Target sequence: MAWHAFIAIKCNGKLNENHWEQVKQWAEVDKVWSSMGDWDFWMEANDNIKNTSDLEKLVFKLRKEPWVQSTTTYWWKEV

Starting nanobody sequence: DVQLVESGGGLVQPGGSLRLSCAASESISSYDLIAWYRQGPGEQRELVAVIAYDGNTAYADSVKGRFTISRDNAKNMVYLLMSNLRPEDTAVYYCNRARQGPWGQGTQVTVSS

The predicted pose of the binder on its target:
């Protein structure tokens, strides 16, 4: 079974291609998605996220980046 | 399980528009994250657009600015408005409830002159 998670990200300041290119290289990240609305981009986690603890660590890692203002996580387990 | 039925596909010329519909058998107003996927000939199914229960959306780069996902909770419907269609958008389109459920039959979209 795989966990699926989307994390919406709001950046400090203007959206920067360097930020999502950085995130795309992370071991936990599958894809990065453009967003329309209040969020700057979304990321989709990959199969390395096996439980809620792994997801919490990823969110913590993301929030440690100085360019991250806030995040919101949507997650589910594929049946 | 909630069952989702796709419709609204068809043959359209490049630059044209279509609105796909995703009809749910039960209410979709709680906690559901609904997504549209597509699968082109010989390709793996790819995520196209997602809409969260709070109204937030995200799109694949290949469709950003051309496709709009929306939901109407009163009608138990999710829509994908596709505009400025291109031949590479040719695929079977599926909607799916991210938390569960089997894939539906999909709806064919063919973009050709």
């Amino acid at each position: 079974m795989a966990w699926h998670a989307f994390i919406a990200i709001k950046c400090n300041g203007k959206l920067n291609e360097n930020h999502w290119e950085q995130v795309k290289q992370w071991a936990e990240v599958d894809k990065v998605w453009s967003s329309m609305g209040d969020w700057d981009f979304w990321m989709e986690a990959n199969d390395n996220i096996k439980n809620t603890s792994d997801l919490e660590k990823l969110v913590f890692k993301l929030r440690k980046e100085p360019w991250v203002q806030s995040t919101t996580t949507y997650w589910w387990k594929e049946v | 399980d909630v069952q989702l039925v796709e419709s609204g596909g068809g043959l359209v010329q490049p630059g044209g528009s279509l609105r796909l519909s995703c009809a749910a058998s039960e209410s979709i107003s709680s906690y559901d994250l609904i997504a549209w996927y597509r699968q082109g000939p010989g390709e793996q199914r790819e995520l196209v657009a997602v809409i969260a229960y709070d109204g937030n959306t995200a799109y694949a780069d290949s469709v950003k600015g051309r496709f709009t996902i929306s939901r109407d909770n009163a009608k138990n419907m999710v829509y994908l408005l596709m505009s400025n269609l291109r031949p590479e958008d040719t695929a079977v389109y599926y909607c799916n409830r991210a938390r569960q459920g089997p894939w539906g039959q999909g709806t064919q979209v063919t973009v050709s002159s």

The target was the ligand-binding domain of an AsnC/Lrp transcription regulator from Coxiellaceae. The site comprised strand residues H4 to F6, W33 to M36, W42, E44 and Y74 to W76, plus a loop of G37, D38 and W39. All structures and outcomes here were predicted by computer, and none was tested at the bench.

Mutations always refer to the nanobody, numbered sequentially along its chain. Each round was compared with the parent sequence, the best design up to that point. The first parent could not be placed on the target with confidence.

## Round 1: A52E and T57G

Provided A52E and T57G were present in CDR2, the binder's hold was predicted to tighten. A well-defined complex appeared, with E52 hydrogen-bonded to the target's W39 and Y74. The backbone of G57 paired with that of the target's M36 and also bonded to its W42. Glutamate offers acceptors for aromatic NH and OH groups, while glycine lets a backbone approach closely, so either may have helped. Both were carried forward.

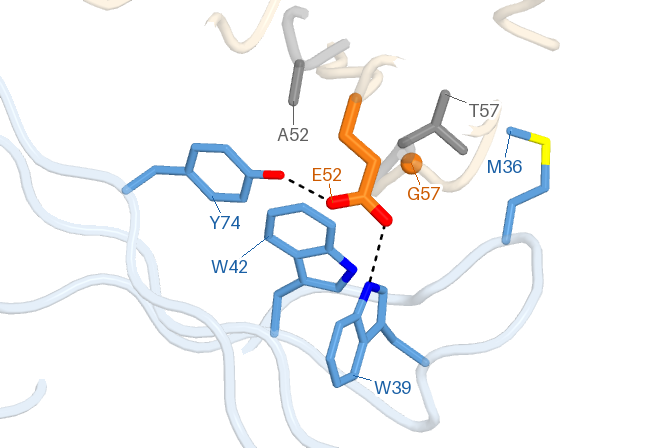
T57G and A52E near target M36, W39, W42 and Y74, with old side chains gray, new ones orange and target residues blue. Here and below, any dashes link polar atoms that lie close in one sampled model; the text follows the consensus of the predictions, so the two can differ.

## Round 2: L33M and N56M

Following L33M in CDR1 and N56M in CDR2, the complex showed severely impaired predicted binding. L33 had rested against the target's W42, Y74 and W76, while N56 had lined its loop and hydrogen-bonded to the D38 backbone. Methionine cannot replace that amide's bond, but either mutation could explain why no reliable placement remained.

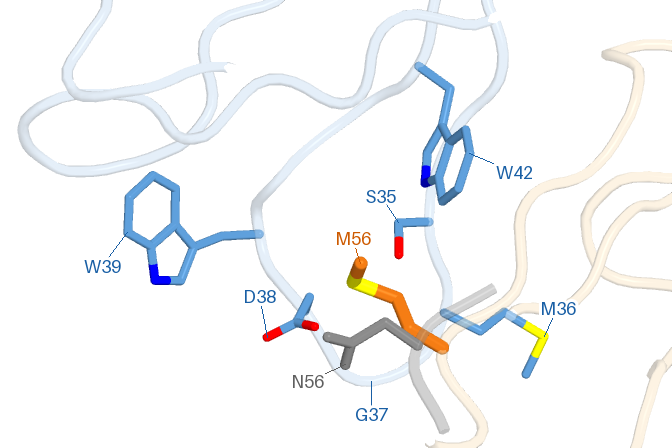
N56M beside target G37, D38 and W39.

## Round 3: Y59I

If Y59I were made in CDR2, the prediction ran, binding would probably improve. Like tyrosine, isoleucine paired its backbone with the target's S34 and touched M36, which now also met the binder's T68. A compact, strand-favoring side chain may have let the surfaces settle closer. Y59I joined the parent sequence.

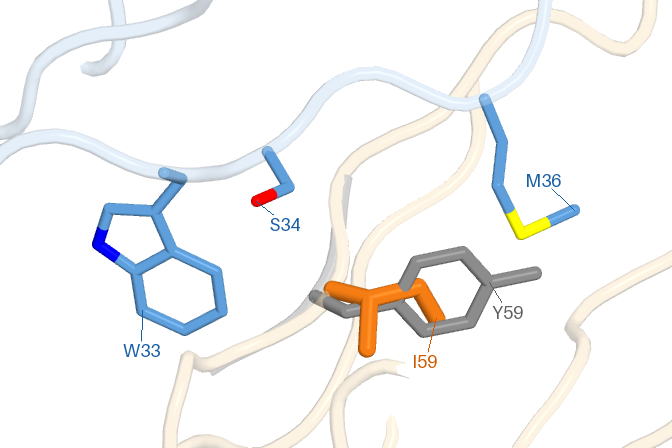
Y59I with target W33, S34 and M36.

## Round 4: G57A and A98V

With G57A and the CDR3 mutation A98V, the modelled hold loosened. A57 preserved glycine's hydrogen bonds and added packing against the target's M36. V98 still touched the target's W76 but lost the backbone hydrogen bond to it, a plausible cost, although the added methyl at 57 could also have mattered.

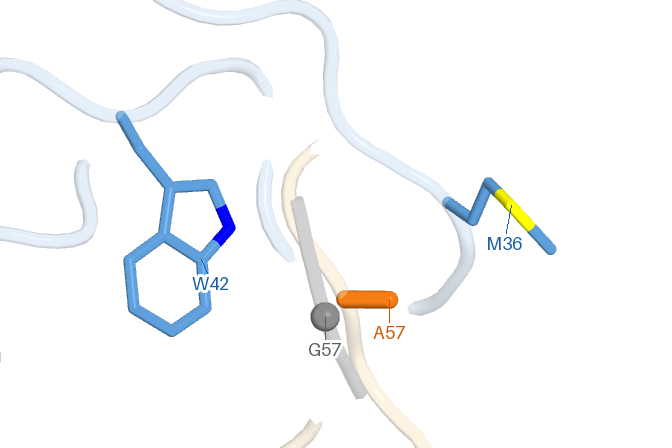
G57A next to target M36 and W42.

## Round 5: G57R and A98L

Provided G57R and A98L were present, the hold was expected to loosen sharply. L98 reached the target's F6 but gave up the bond to W76. R57 gained a backbone bond to the target's S35 and lost the one to W42. Binder residues I59 and T68 both left the target's M36, suggesting that added bulk had disturbed neighboring packing.

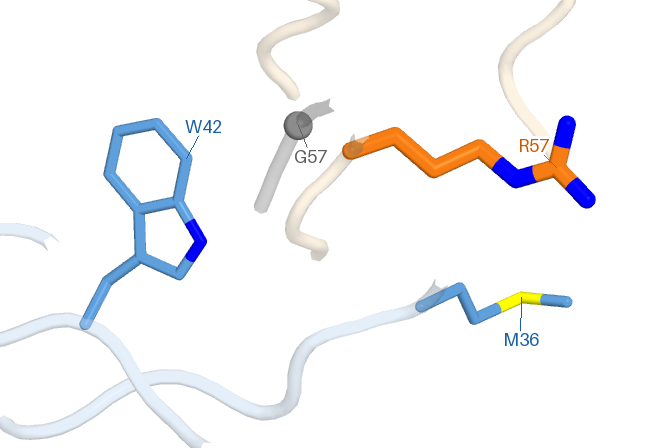
G57R next to target M36 and W42.

## Round 6: E52A and G57T

Following E52A and G57T, predicted binding was greatly impaired. These reversed round 1, removing the glutamate that bonded to the target's W39 and Y74 and restoring a branched side chain beside its M36. I59 was not enough to sustain a defined complex without that pair.

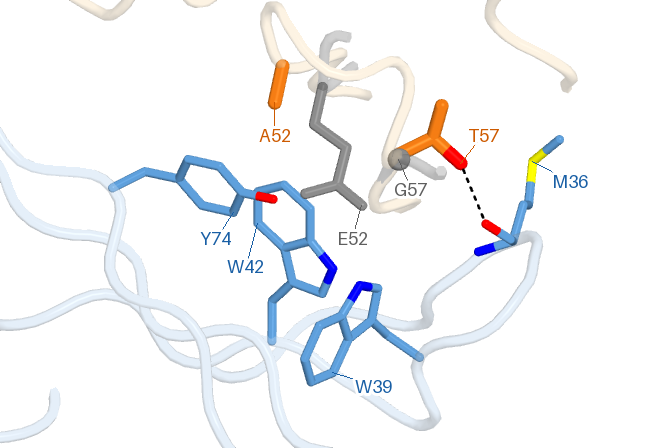
G57T and E52A among target M36, W39, W42 and Y74.

## Round 7: A58L and I59H

If A58L and I59H were made, binding would probably be badly compromised, the prediction indicated. A58 had sat against the target's W33 and W42, where leucine may not fit, and histidine put a polar ring beside the target's M36. The binder could no longer be placed reliably.

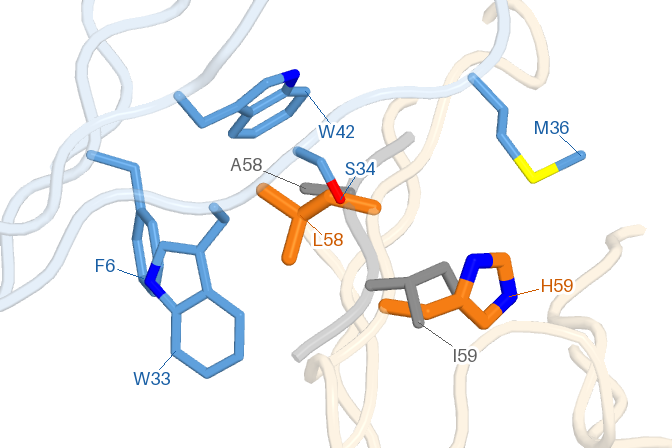
A58L and I59H near target F6, W33, S34, M36 and W42.

## Round 8: N56Q and I59V

With N56Q and I59V, the computed hold loosened greatly. Both residues kept their contacts, but E52 lost its hydrogen bonds to the target's W39 and Y74, and G57 its bond to W42. Even these conservative swaps apparently upset the alignment of CDR2.

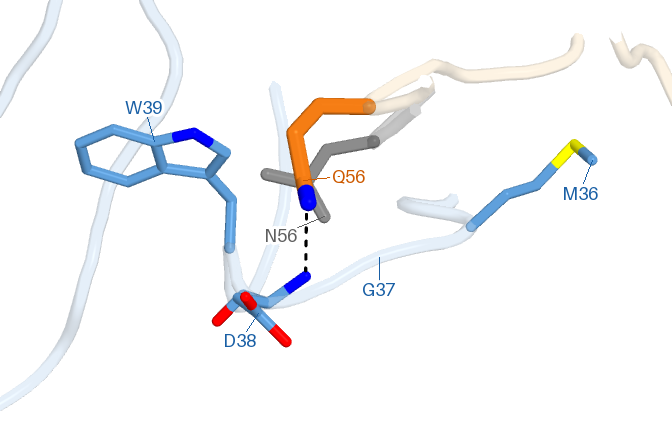
N56Q along target M36, G37, D38 and W39.

## Round 9: N56R

Provided N56R was present, the hold was predicted to loosen drastically. Arginine formed a salt bridge with the target's D38, and E52 gained packing on W39. However, position 56 lost its contact with the target's G37 and its bond to the D38 backbone, while I59 left M36. The charge pair seemed a poor substitute for asparagine's close fit.

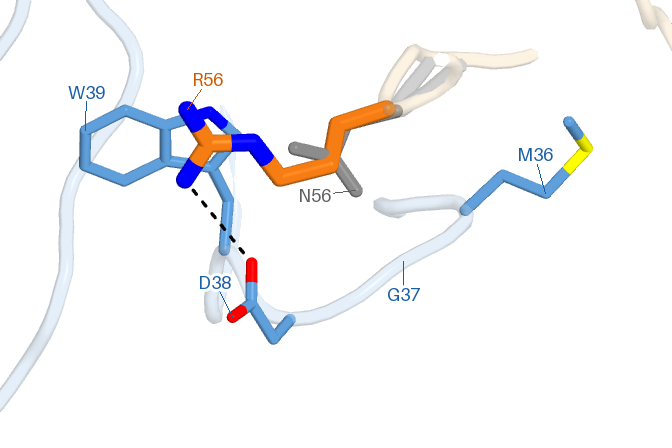
N56R along target M36, G37, D38 and W39.

## Round 10: N56L and A58I

Following N56L and A58I, modelled binding was heavily impaired. Leucine resembles asparagine in size but cannot hydrogen-bond through its side chain to the target's D38, and isoleucine may have crowded the target's W33 and W42. No dependable structure emerged to separate these possibilities.

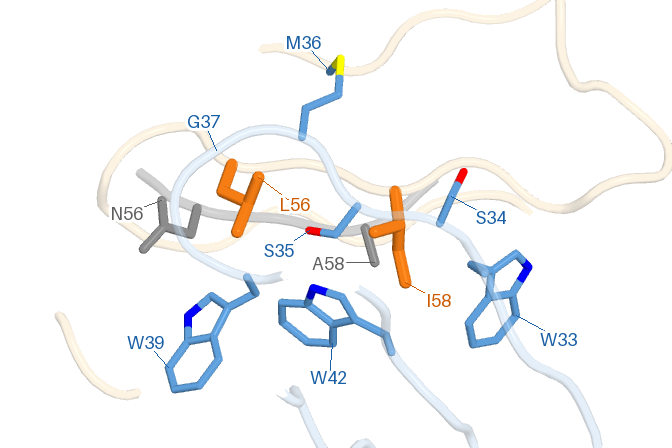
A58I and N56L near target W33, G37, W39 and W42.

## Round 11: A98W and Q100R

If A98W and Q100R were made in CDR3, binding was predicted to improve greatly. W98 traded alanine's contacts with the target's W76 for a broad patch across H4, A5, F6 and W75. R100 lay against W76, whereas glutamine had had no stable partner. Indole and guanidinium groups both suit aromatic surfaces, so the credit could not be divided.

Elsewhere, R99 gained a hydrogen bond to the target's H4, A58 reached F6 and I59 packed against S34, though V50 left W42. Both mutations entered the parent sequence.

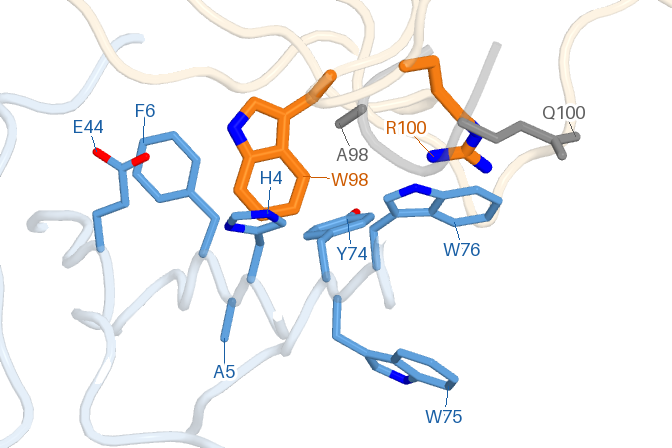
A98W and Q100R with target H4, A5, F6, W75 and W76.

## Round 12: I59Y and R99Y

With I59Y and R99Y, the predicted hold loosened markedly. Y99 still engaged the target's H4 and W76 but could not replace arginine's salt bridge with E44. Y59, which undid round 3, lost side-on packing against the target's S34, while G57 lost its bond to W42 and A58 left F6. Both loops may have contributed.

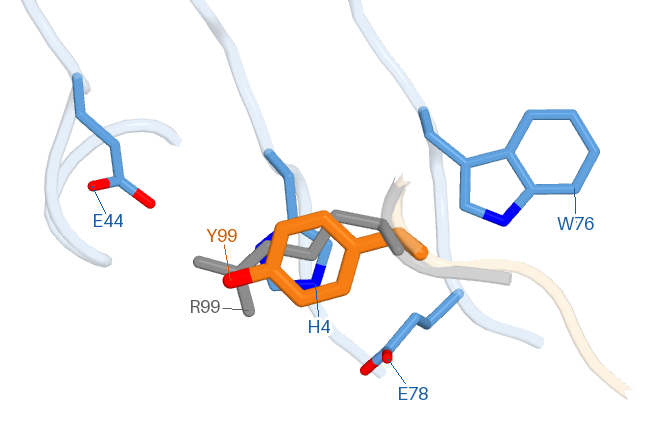
R99Y near target H4, E44, W76 and E78.

## Round 13: G57Q and R100E

Provided G57Q and R100E were present, the hold was expected to loosen substantially. The binder shifted, neither new residue found a lasting partner, and A58 and I59 lost packing. Glutamine may have obstructed the approach to the target's M36, while glutamate is less suited than arginine to lying against the target's W76.

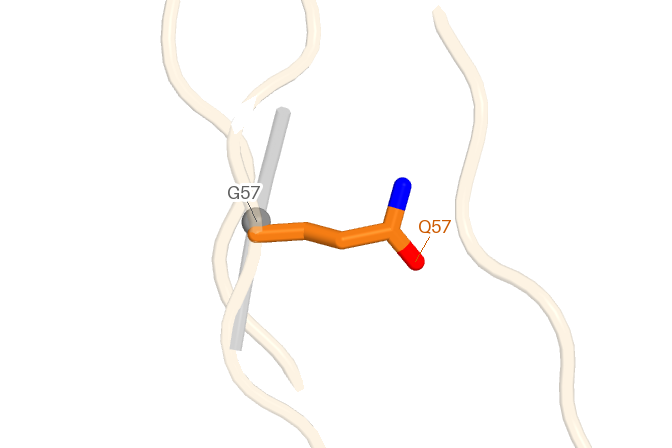
G57Q, with the old binder laid onto the new pose and no target residue close enough to draw.

## Round 14: L33R and E52S

Following L33R and E52S, computed binding was profoundly impaired. Arginine put a charge where leucine had met the target's F6, W42 and Y74, and serine was probably too short to bridge its W39 and Y74. The binder's position became uncertain.

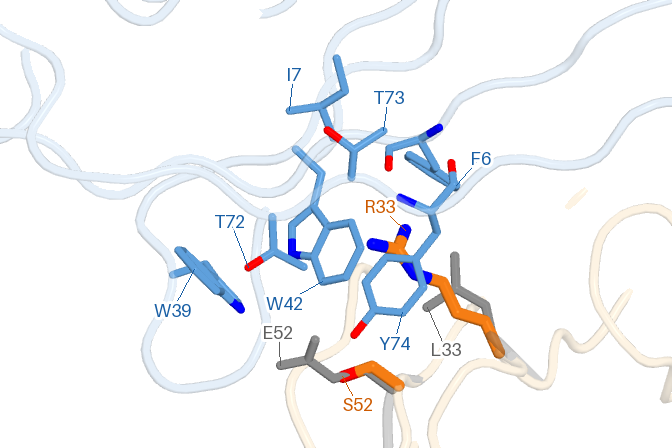
L33R and E52S laid onto the earlier design's pose, near target F6, W39, W42 and Y74.

## Round 15: N56L and G57V

If N56L and G57V were made, predicted binding would be severely compromised. The pair removed the amide beside the target's D38 and added branching where the backbone had paired with M36. Either could account for the absence of a credible complex.

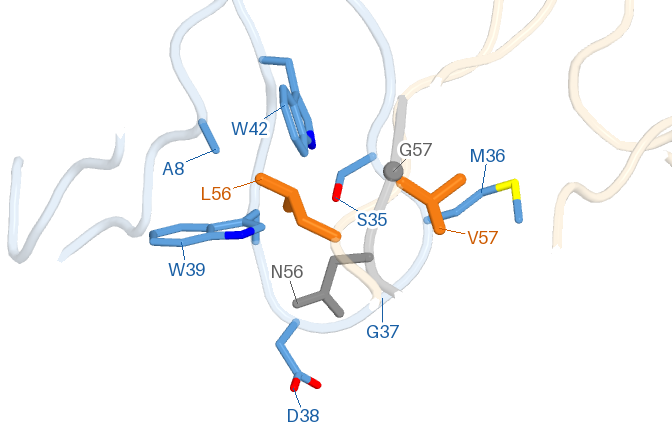
N56L and G57V laid onto the earlier design's pose, near target M36, D38, W39 and W42.

## Round 16: V50G

With V50G in CDR2, the modelled hold loosened dramatically. Valine had touched only the target's F6, yet without it the binder had no clear placement. Glycine may have left a cavity or made the binder's own strand too flexible.

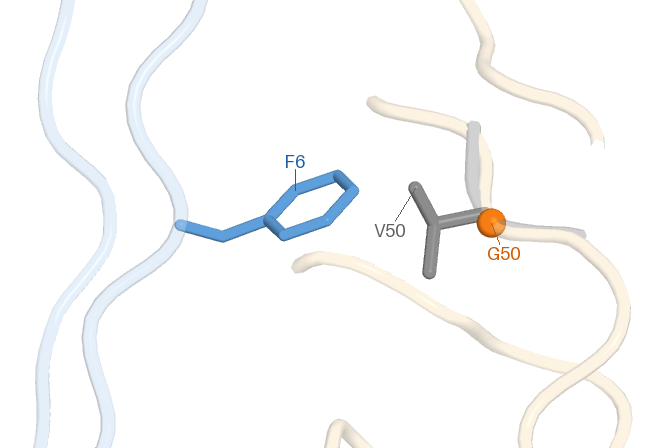
V50G opposite target F6.

## Round 17: N56Q

Provided N56Q was present, this time alone, the hold was predicted to loosen. Glutamine kept asparagine's contacts, but E52 lost its bonds to the target's W39 and Y74, as in round 8. One extra methylene apparently sufficed to disturb that neighboring network.

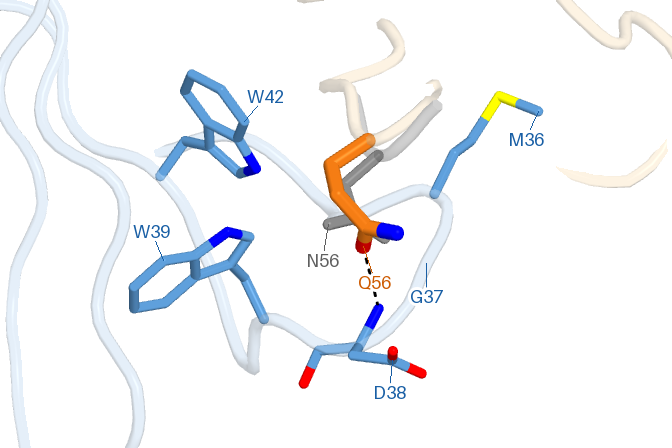
N56Q beside target G37, D38, W39 and W42.

## Round 18: L33W

Following L33W, predicted binding was strongly impaired. Leucine had fitted among the target's F6, W42 and Y74, where a rigid indole was probably too large. No trustworthy complex remained.

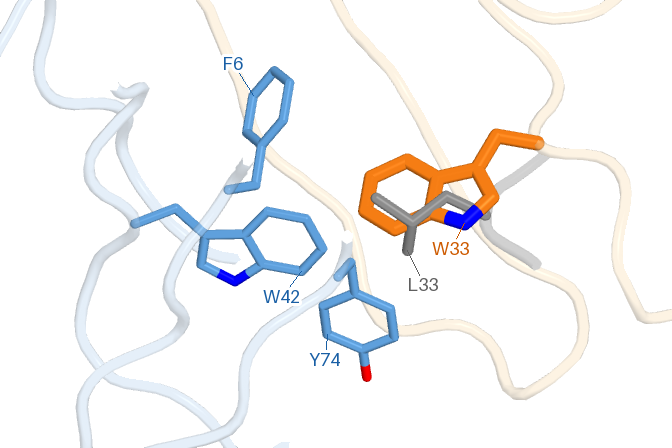
L33W facing target F6, W42 and Y74.

## What the target wanted

The best design came from round 11 and carried A52E, T57G, Y59I, A98W and Q100R. It had a confidently modelled interface and was predicted to bind far better than the start.

Final nanobody sequence: DVQLVESGGGLVQPGGSLRLSCAASESISSYDLIAWYRQGPGEQRELVAVIEYDGNGAIADSVKGRFTISRDNAKNMVYLLMSNLRPEDTAVYYCNRWRRGPWGQGTQVTVSS

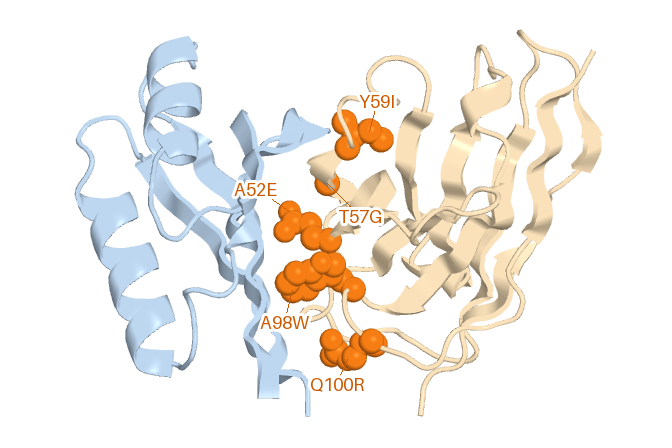
The whole final complex, with the target pale blue, the binder pale orange and side chains that differ from the start as orange spheres.

The predictions favored a close-fitting CDR2, with G57 and I59 pairing their backbones with the target's M36 and S34, and a small A58 between them. They favored two precise polar side chains: E52 for the target's W39 and Y74, and N56 for its D38 backbone. The target's aromatic patch around F6 suited medium aliphatic residues at binder positions 33 and 50, with framework residues L47, A60, K64 and T68 extending the contact nearby.

In CDR3, the predictions favored W98 together with R100, covering the target's H4 to F6, W75 and W76, with R99 reaching its E44. They disfavored replacing N56, enlarging L33 to tryptophan and stripping V50 of its side chain. Added bulk at binder positions 57 and 58 also looked best avoided, although it was only tried alongside other mutations.